An arginine stands out on the target, the arsenate reductase of Moraxella atlantae: four side chains of the starting 71-residue minibinder gather around it. Structures and binding effects alike are computed with a model, not measured in the lab, so whether any of these designs binds is unknown.

Target sequence: MAAYQVYGIKNCTTVKNALAQLDASGANYEFTDFKKAGVDENLLRDWIAQAGLAKILNKNSLTWRRLSHDEQASADTLDGAVALMTAKPNLIKRPILQYTDGLIVGFDKAAYQQLV

Starting binder sequence: PPSFFDIVFNSPQLRILIRILLRISRRAERELRRERRRRRRRRRSRGARGLRRIIRILHRILDIIDERFIP

A model of the two together, with the target as the first chain:
Amino acid sequence: MAAYQVYGIKNCTTVKNALAQLDASGANYEFTDFKKAGVDENLLRDWIAQAGLAKILNKNSLTWRRLSHDEQASADTLDGAVALMTAKPNLIKRPILQYTDGLIVGFDKAAYQQLV
Amino acid sequence: PPSFFDIVFNSPQLRILIRILLRISRRAERELRRERRRRRRRRRSRGARGLRRIIRILHRILDIIDERFIP
Repeated sequence: MAAYQVYGIKNCTTVKNALAQLDASGANYEFTDFKKAGVDENLLRDWIAQAGLAKILNKNSLTWRRLSHDEQASADTLDGAVALMTAKPNLIKRPILQYTDGLIVGFDKAAYQQLV
Repeated sequence: PPSFFDIVFNSPQLRILIRILLRISRRAERELRRERRRRRRRRRSRGARGLRRIIRILHRILDIIDERFIP
């Protein structure tokens, strides 16, 4: 198993830039594309427990802005938020980099540079 | 230098385009609801099918922008 597990959407420019930085540093990673593999609900719940829903749920997305008021309100519960993000992966902040000692949500260049 | 996301997401041109696309999509959805009310006994009319196709295209464009540029 690779030292770093990276999750996101392959066509996303920010994800591509994150992977390019890992490639340049020689980091040992595996990439999982939400659009191909789907969203692992248990893993998503674990990310929310670690980082908080506010960091994981992508309220900047057009997908969020297009939701009805009732759909947005369903995200007020953990189960509702997970159901939305599982059905609509654009609602998940990306990339997510998971490793033994932590979780990095979004592409933080400085944090990525400190990885071994 | 600012990230590609910072440049693209904060671009005045992209923000204007997104705003226009959202407005057109909402107008099309409203018009579809009005068309459905006027033609309650007809499930499939030529006007409603055309409007649904336009809405699907607009939603696909919005999904592509979202997927590619809004992490």

That arginine is the target's R66. The binder's L22, H59 and L62 lie against it, and the binder's D63 forms a salt bridge with it. One helical turn away, the target's L62 offers a greasy patch to the binder's I18 and I65. Asparagines, threonines and backbone groups surround this pair, with K35, K93 and R94 adding positive charge. The binder meets the site with its second and third helices and the short tail after them, residues 70 and 71. Each variant below is built on the running best, which at first is the starting design.

## Variant 1: P71W

The mutation P71W, in the binder's C-terminal tail, is inferior by the score, and the starting design remains the running best. P71 sits against the target's T14 and R94, and its backbone hydrogen-bonds to N58. W71 instead lies over N60, S61 and L62 of the target. The neighboring I70 loses its contacts with N60 and L62 and its backbone bond to N58, though it gains contact with T14. A likely reason is size: the large indole takes over the surface that I70 was using.

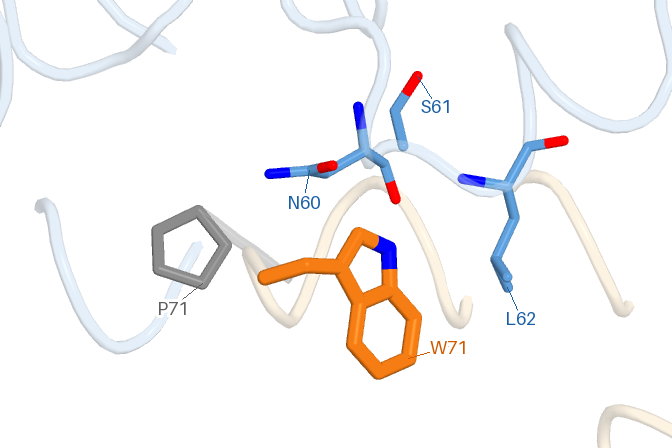
Close-up of P71W, with the old side chain in gray, the new one in orange and the target's N60, S61 and L62 in blue. In every panel, a dashed line is a polar contact in that particular model; the text follows the consensus of the predictions, so the two can differ.

## Variant 2: E29A

E29A removes a charged side chain from the binder's second helix. Predicted affinity holds level, and the running best is unchanged. Neither E29 nor A29 has a steady contact with the target, which probably explains why the mutation hardly matters.

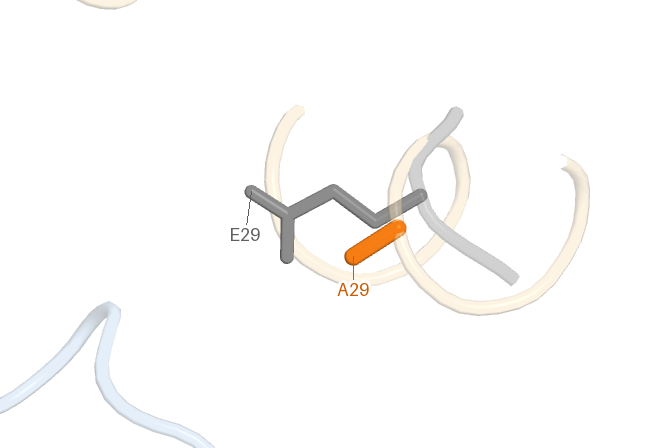
Close-up of E29A, where no target residue is close enough to be drawn.

## Variant 3: D66Q, E67L, R68Q

Three neighbors at the end of the third helix change together: D66Q, E67L and R68Q. By the score this variant is far inferior, and it is not carried forward. In the running best, the binder's D66 touches the target's S61, L62 and N90, and its side chain hydrogen-bonds to T63, N90 and the backbone of L62 and T63. E67 rests on I9. The backbones of D66 and E67 bond to R94, and that of R68 bonds to the backbone of T13. The model no longer places the variant reliably, so no new contacts can be read. Losing two acidic side chains beside a basic surface may contribute, but the three effects cannot be separated.

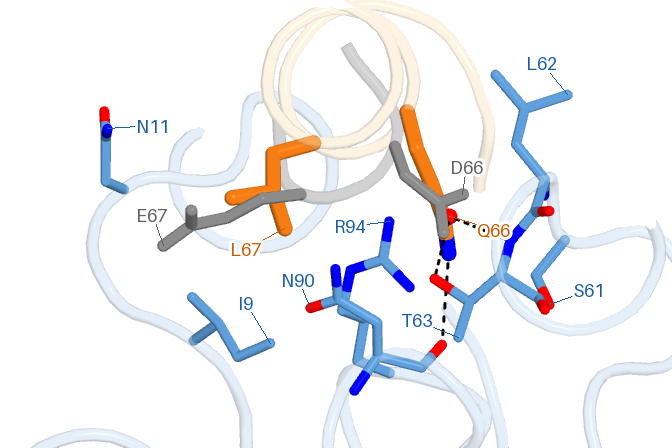
Close-up of D66Q and E67L, with the target's I9, N11, S61, L62, T63, N90 and R94.

## Variant 4: F5I, P71S

This variant pairs F5I, in the first helix, with P71S in the tail. It scores about the same as the running best, which stays in place. I5 gains a contact with the target's T13, where F5 had none. S71 keeps P71's place against T14 and R94 and adds a hydrogen bond to T14; its backbone now bonds to K93 and R94 rather than N58. The binder's E67 also gains a hydrogen bond to N11. The contacts don't show why these additions bring no predicted benefit.

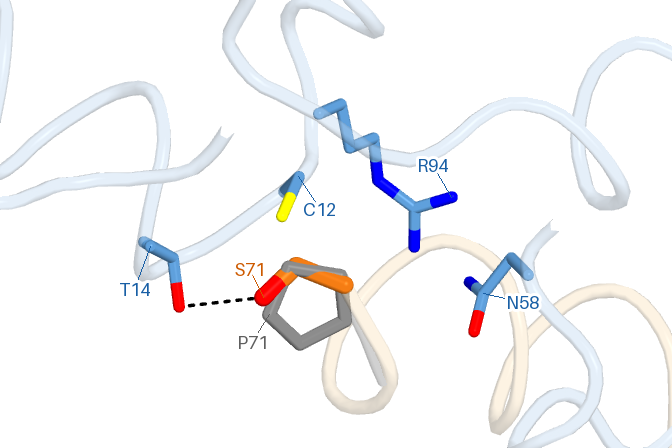
Close-up of P71S, with the target's C12, T14, N58 and R94.

## Variant 5: R26S, P71S

Here P71S comes with R26S, on the second helix. Predicted affinity neither rises nor falls appreciably, and the running best stays. R26 only grazes the target's R65, and S26 has no steady contact, so little is given up there. S71 again bonds to T14 and sits against T14 and R94, while its backbone reaches N58, K93 and R94. The binder's H59 gains a hydrogen bond to R66. As before, the richer set of contacts earns no clear gain.

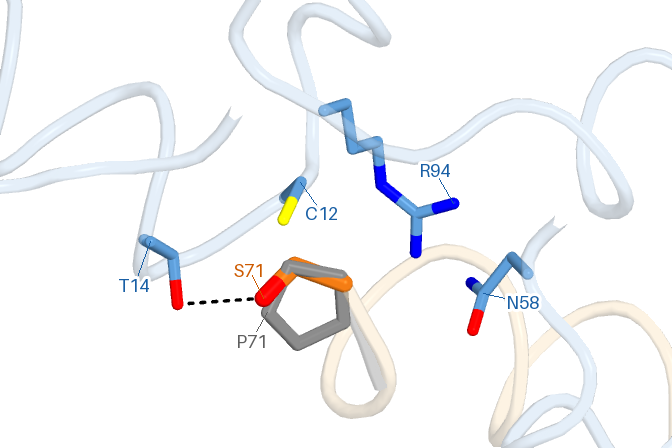
Close-up of P71S, made alongside R26S, with the target's C12, T14, N58 and R94.

## Variant 6: H59N, R68K

H59N and R68K both fall on the third helix. The variant is on a par with the running best, which does not change. N59 stays against the target's R66, as H59 does, and adds a hydrogen bond to it. K68 keeps the backbone bonding to T13 but lies near the target's K16, a like charge. Lysine probably substitutes easily because position 68 holds the target through its backbone, and both side chains are positive.

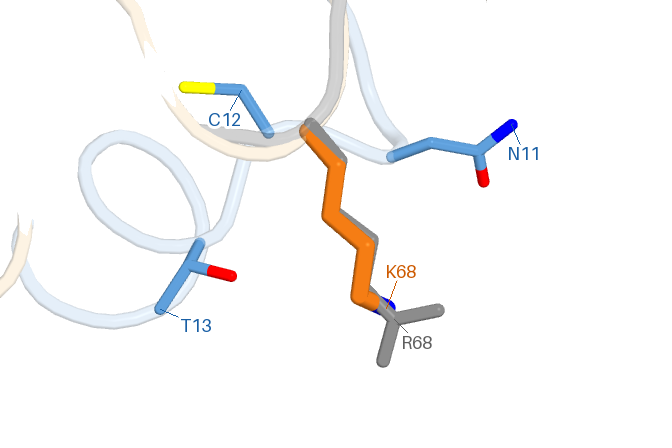
Close-up of R68K, with the target's N11, C12 and T13.

## Variant 7: F5L, H59W, I70W

F5L, H59W and I70W are made together, and the result is inferior by the score; the running best stays. F5 has no steady contact to lose. H59 lies against the target's R66, and I70 covers N60 and L62 while its backbone bonds to N58 and R94. The variant's placement is too uncertain to show what replaces these. Two bulky tryptophans may fit poorly where smaller side chains sat, though neither is tested alone.

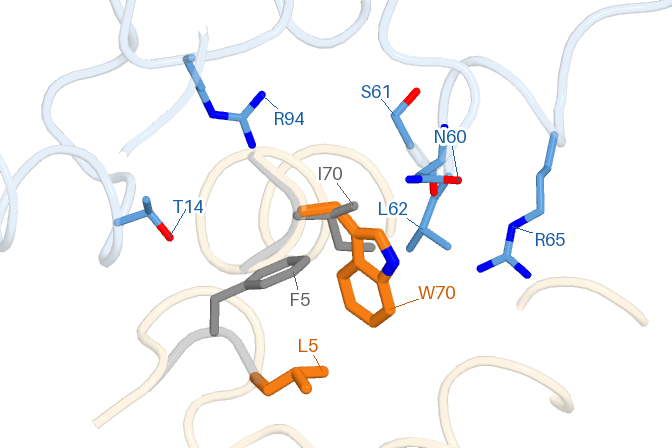
Close-up of I70W and F5L, with the target's T14, N60, S61, L62, R65 and R94.

## Variant 8: D66M, F69N

D66M and F69N alter the end of the third helix. Predicted affinity falls sharply, and the running best is kept. F69 makes only slight contact with the target's T13, whereas D66 holds the hydrogen bonds to T63, N90 and the backbone of L62 and T63. Methionine has neither the charge nor the polarity to replace them, a plausible reason for the drop. The model gives no dependable placement, and F69N may also play a part.

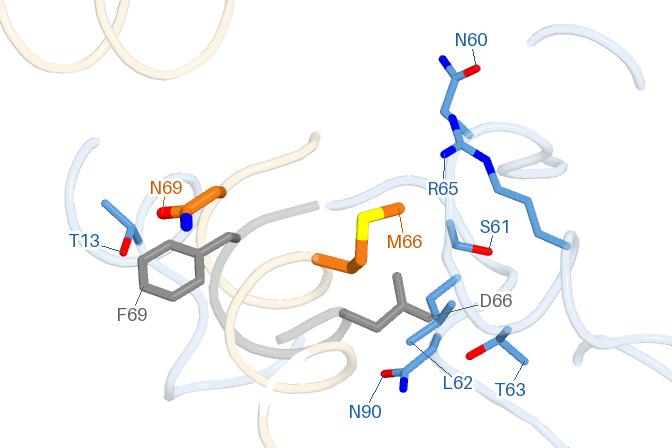
Close-up of D66M and F69N, with the target's T13, N60, S61, L62, T63, R65 and N90.

## Variant 9: D63E, D66F, R68L

The mutations are D63E, D66F and R68L, and the variant is far inferior by the score. Nothing is carried forward. D63 pairs with the target's R66, and glutamate would keep that negative charge. Phenylalanine at 66 cannot make the hydrogen bonds of aspartate's side chain, which may weigh heavily here. R68 contributes backbone bonding to T13. With no trustworthy pose, the shares of the three stay unknown.

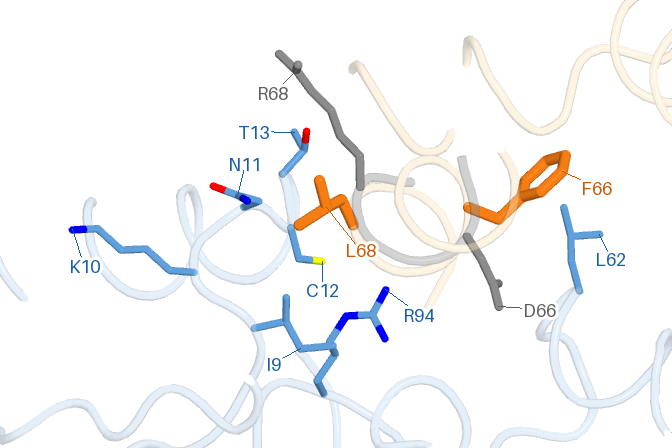
Close-up of D66F and R68L, with the target's I9, K10, N11, C12, T13, L62 and R94.

## Variant 10: E67H, P71Q

E67H and P71Q leave D66 untouched. Even so, predicted affinity falls by a large margin, and the running best holds. E67 rests on the target's I9 and bonds to R94 through its backbone; P71 touches T14 and R94. The mutation E67H removes a negative charge from a surface with several basic residues, which may be part of the cause. The modelled placement is unreliable, and P71Q cannot be cleared.

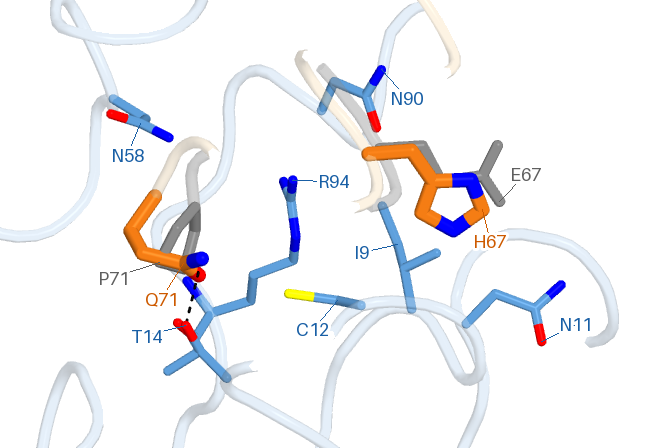
Close-up of E67H and P71Q, with the target's I9, N11, C12, T14, N58, N90 and R94.

## Variant 11: F4I, I18V, D66H

One mutation falls on each helix: F4I, I18V and D66H. The variant is far inferior by the score, so the running best remains. F4 has no steady contact, and I18 lies on the target's L62, where valine is similar but smaller. D66H is the more drastic change, replacing an acid that bonds to T63 and N90 with a ring that is not negative. That makes it the likelier culprit, but the uncertain pose offers no proof.

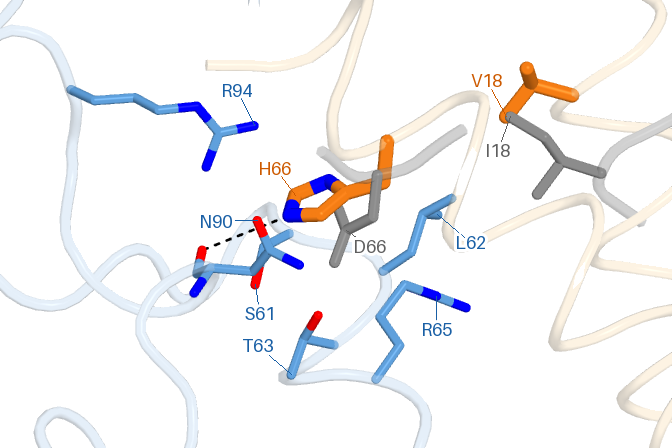
Close-up of D66H and I18V, with the target's S61, L62, T63, R65, N90 and R94.

## Variant 12: R39N, H59N, P71S

R39N lies in a loop, H59N on the third helix and P71S in the tail. Together they are superior by the score, and this variant becomes the running best. N39, like R39, has no steady contact. N59 stays against the target's R66 and adds a hydrogen bond. S71 bonds to T14, keeps its contact with T14 and R94, and its backbone reaches N58 and K93. The binder's E67 also gains a hydrogen bond to N11. The small polar side chains plausibly suit this polar rim, but H59N and P71S each appeared in earlier variants without a gain, so no single mutation earns the credit.

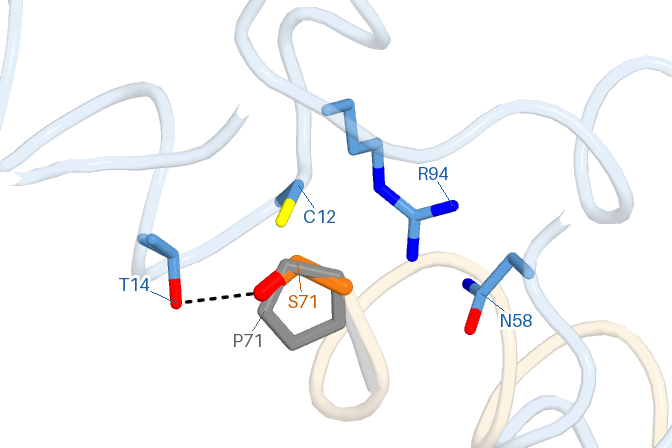
Close-up of P71S, made alongside R39N and H59N, with the target's C12, T14, N58 and R94.

## Variant 13: E67D

E67D shortens an acidic side chain on the third helix. Predicted affinity rises, and the variant is the new running best. E67 touches the target's I9 and N11 and hydrogen-bonds to N11. D67 keeps I9, gives up N11, and gains a salt bridge with K35 and a hydrogen bond to N90; the backbone bond to R94 persists. Meanwhile the binder's D66 loses its own bond to N90, and N59 loses some contact with R66. The new charge pairing with K35 probably outweighs these losses. As the only mutation, E67D accounts for the gain.

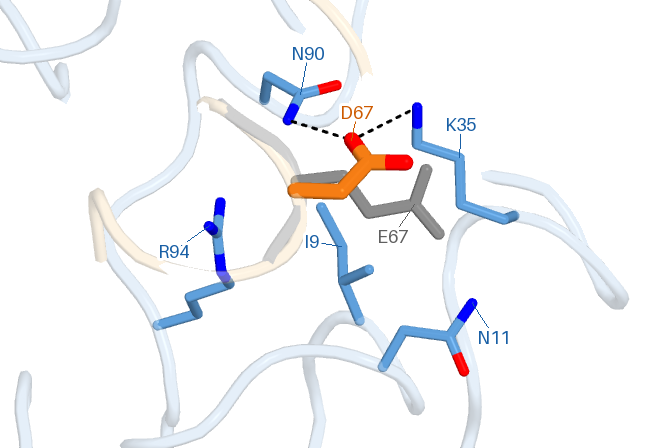
Close-up of E67D, with the target's I9, N11, K35, N90 and R94.

## Variant 14: D66Q, D67G, S71N

D66Q, D67G and S71N change three contact positions at once. The variant is far inferior by the score, and the running best stands. Glutamine at 66 is polar but uncharged, and glycine at 67 has no side chain to pair with the target's K35. Loss of both negative charges is a reasonable explanation. S71N also puts the bond to T14 at risk, and without a reliable pose the effects cannot be divided.

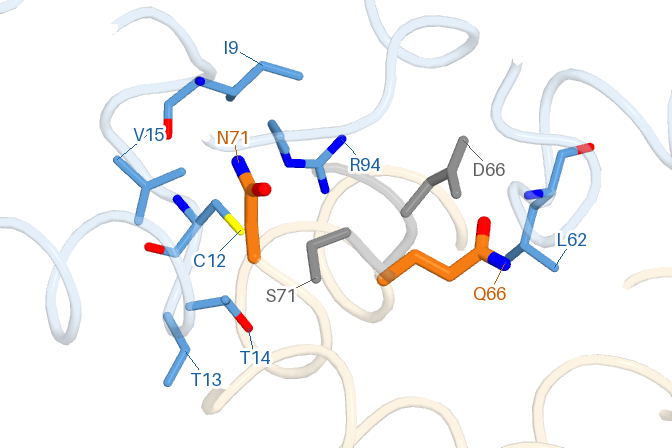
Close-up of D66Q and S71N, with the target's I9, C12, T13, T14, V15, L62 and R94.

## Variant 15: S25H, R68K

S25H is on the second helix and R68K on the third. Predicted affinity rises, making this the running best. S25 has no steady contact, while H25 lies against the target's R66. The binder's L22 shifts from R66 to R65. K68 keeps the backbone bonds to T13 that R68 made. The added contact of H25 may help, though R68K came along with it.

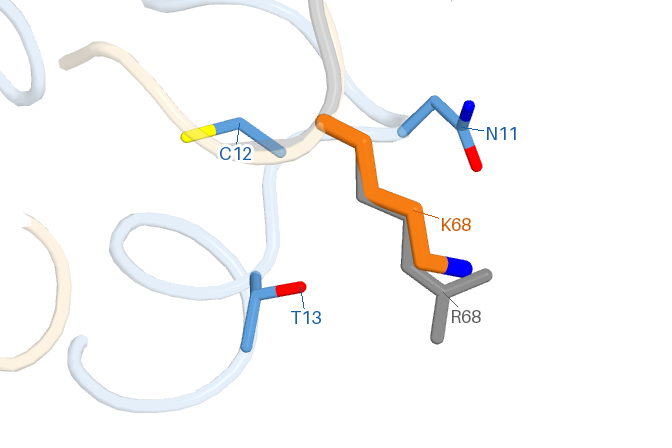
Close-up of R68K, with the target's N11, C12 and T13.

## Variant 16: L17F

L17F enlarges a hydrophobic side chain on the second helix. The score barely distinguishes it from the running best, which stays. Neither L17 nor F17 has a steady contact with the target, so a neutral result is unsurprising.

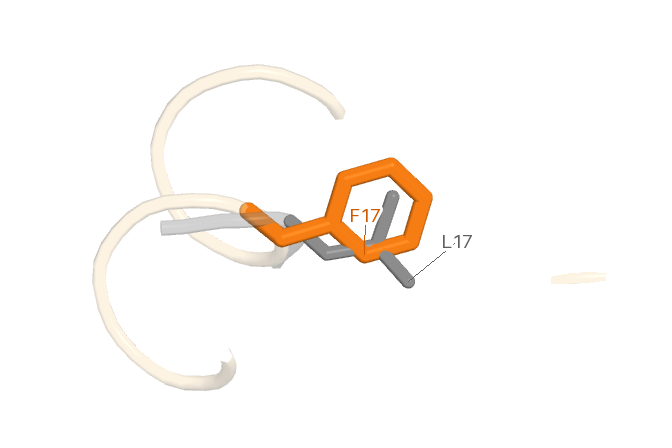
Close-up of L17F, where no target residue is close enough to be drawn.

## Variant 17: L17F, G50E, F69Y

L17F returns with G50E and F69Y, both on the third helix. Predicted affinity is about unchanged, and the running best is kept. Positions 17 and 50 make no steady contact before or after. Y69, like F69, only brushes the target's T13, so the interface has little reason to change.

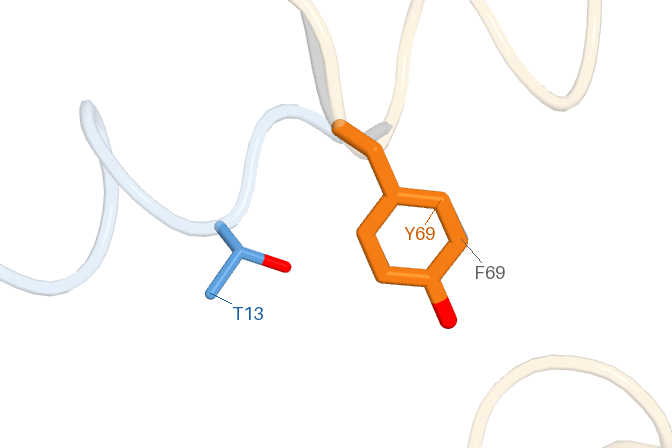
Close-up of F69Y, with the target's T13.

## The overall best

The best design is the S25H, R68K variant, which also carries R39N, H59N, P71S and E67D. It is far superior to the starting design by the score, and its modelled interface is confident.

Final binder sequence: PPSFFDIVFNSPQLRILIRILLRIHRRAERELRRERRRNRRRRRSRGARGLRRIIRILNRILDIIDDKFIS

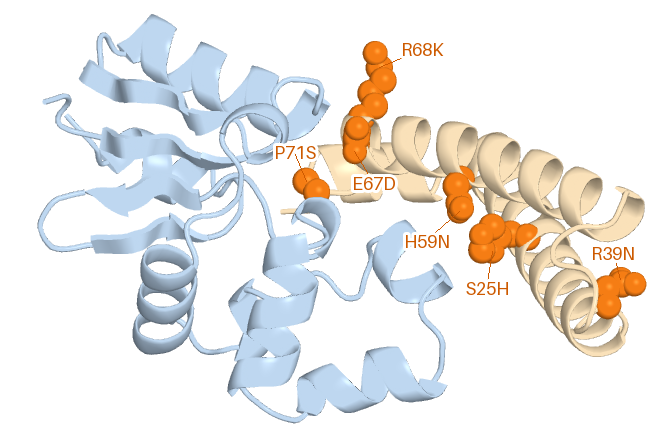
The whole final complex, with the target in pale blue, the binder in pale orange and the side chains that differ from the start as orange spheres.

## What this target wants from a binder

The predictions favor acids at the end of the third helix. Keep aspartate at 66, facing the target's L62, T63 and N90: glutamine, methionine, phenylalanine and histidine all appear only in far inferior variants, though always with other mutations. At 67, aspartate beats glutamate in a direct comparison and reaches K35; leucine, histidine and glycine occur only in combinations that fare badly.

Around the target's R66, D63 supplies a matching charge, asparagine at 59 is well tolerated, and histidine at 25 is promising but not isolated. For the target's L62, keep the hydrophobic I18, I65 and I70; swaps at 18 and 70 appear only in losing combinations.

At 71, choose a small side chain. Serine is neutral in two combinations and part of a gain in another, while tryptophan alone is inferior. Glutamine and asparagine there remain doubtful, as their partners changed too. Position 68 works mainly through its backbone, and lysine serves as well as arginine. Mutations at 17 and 29, away from the contacts, change little.

Above all, avoid removing the acids at 66 and 67 or crowding the tail with bulky aromatics.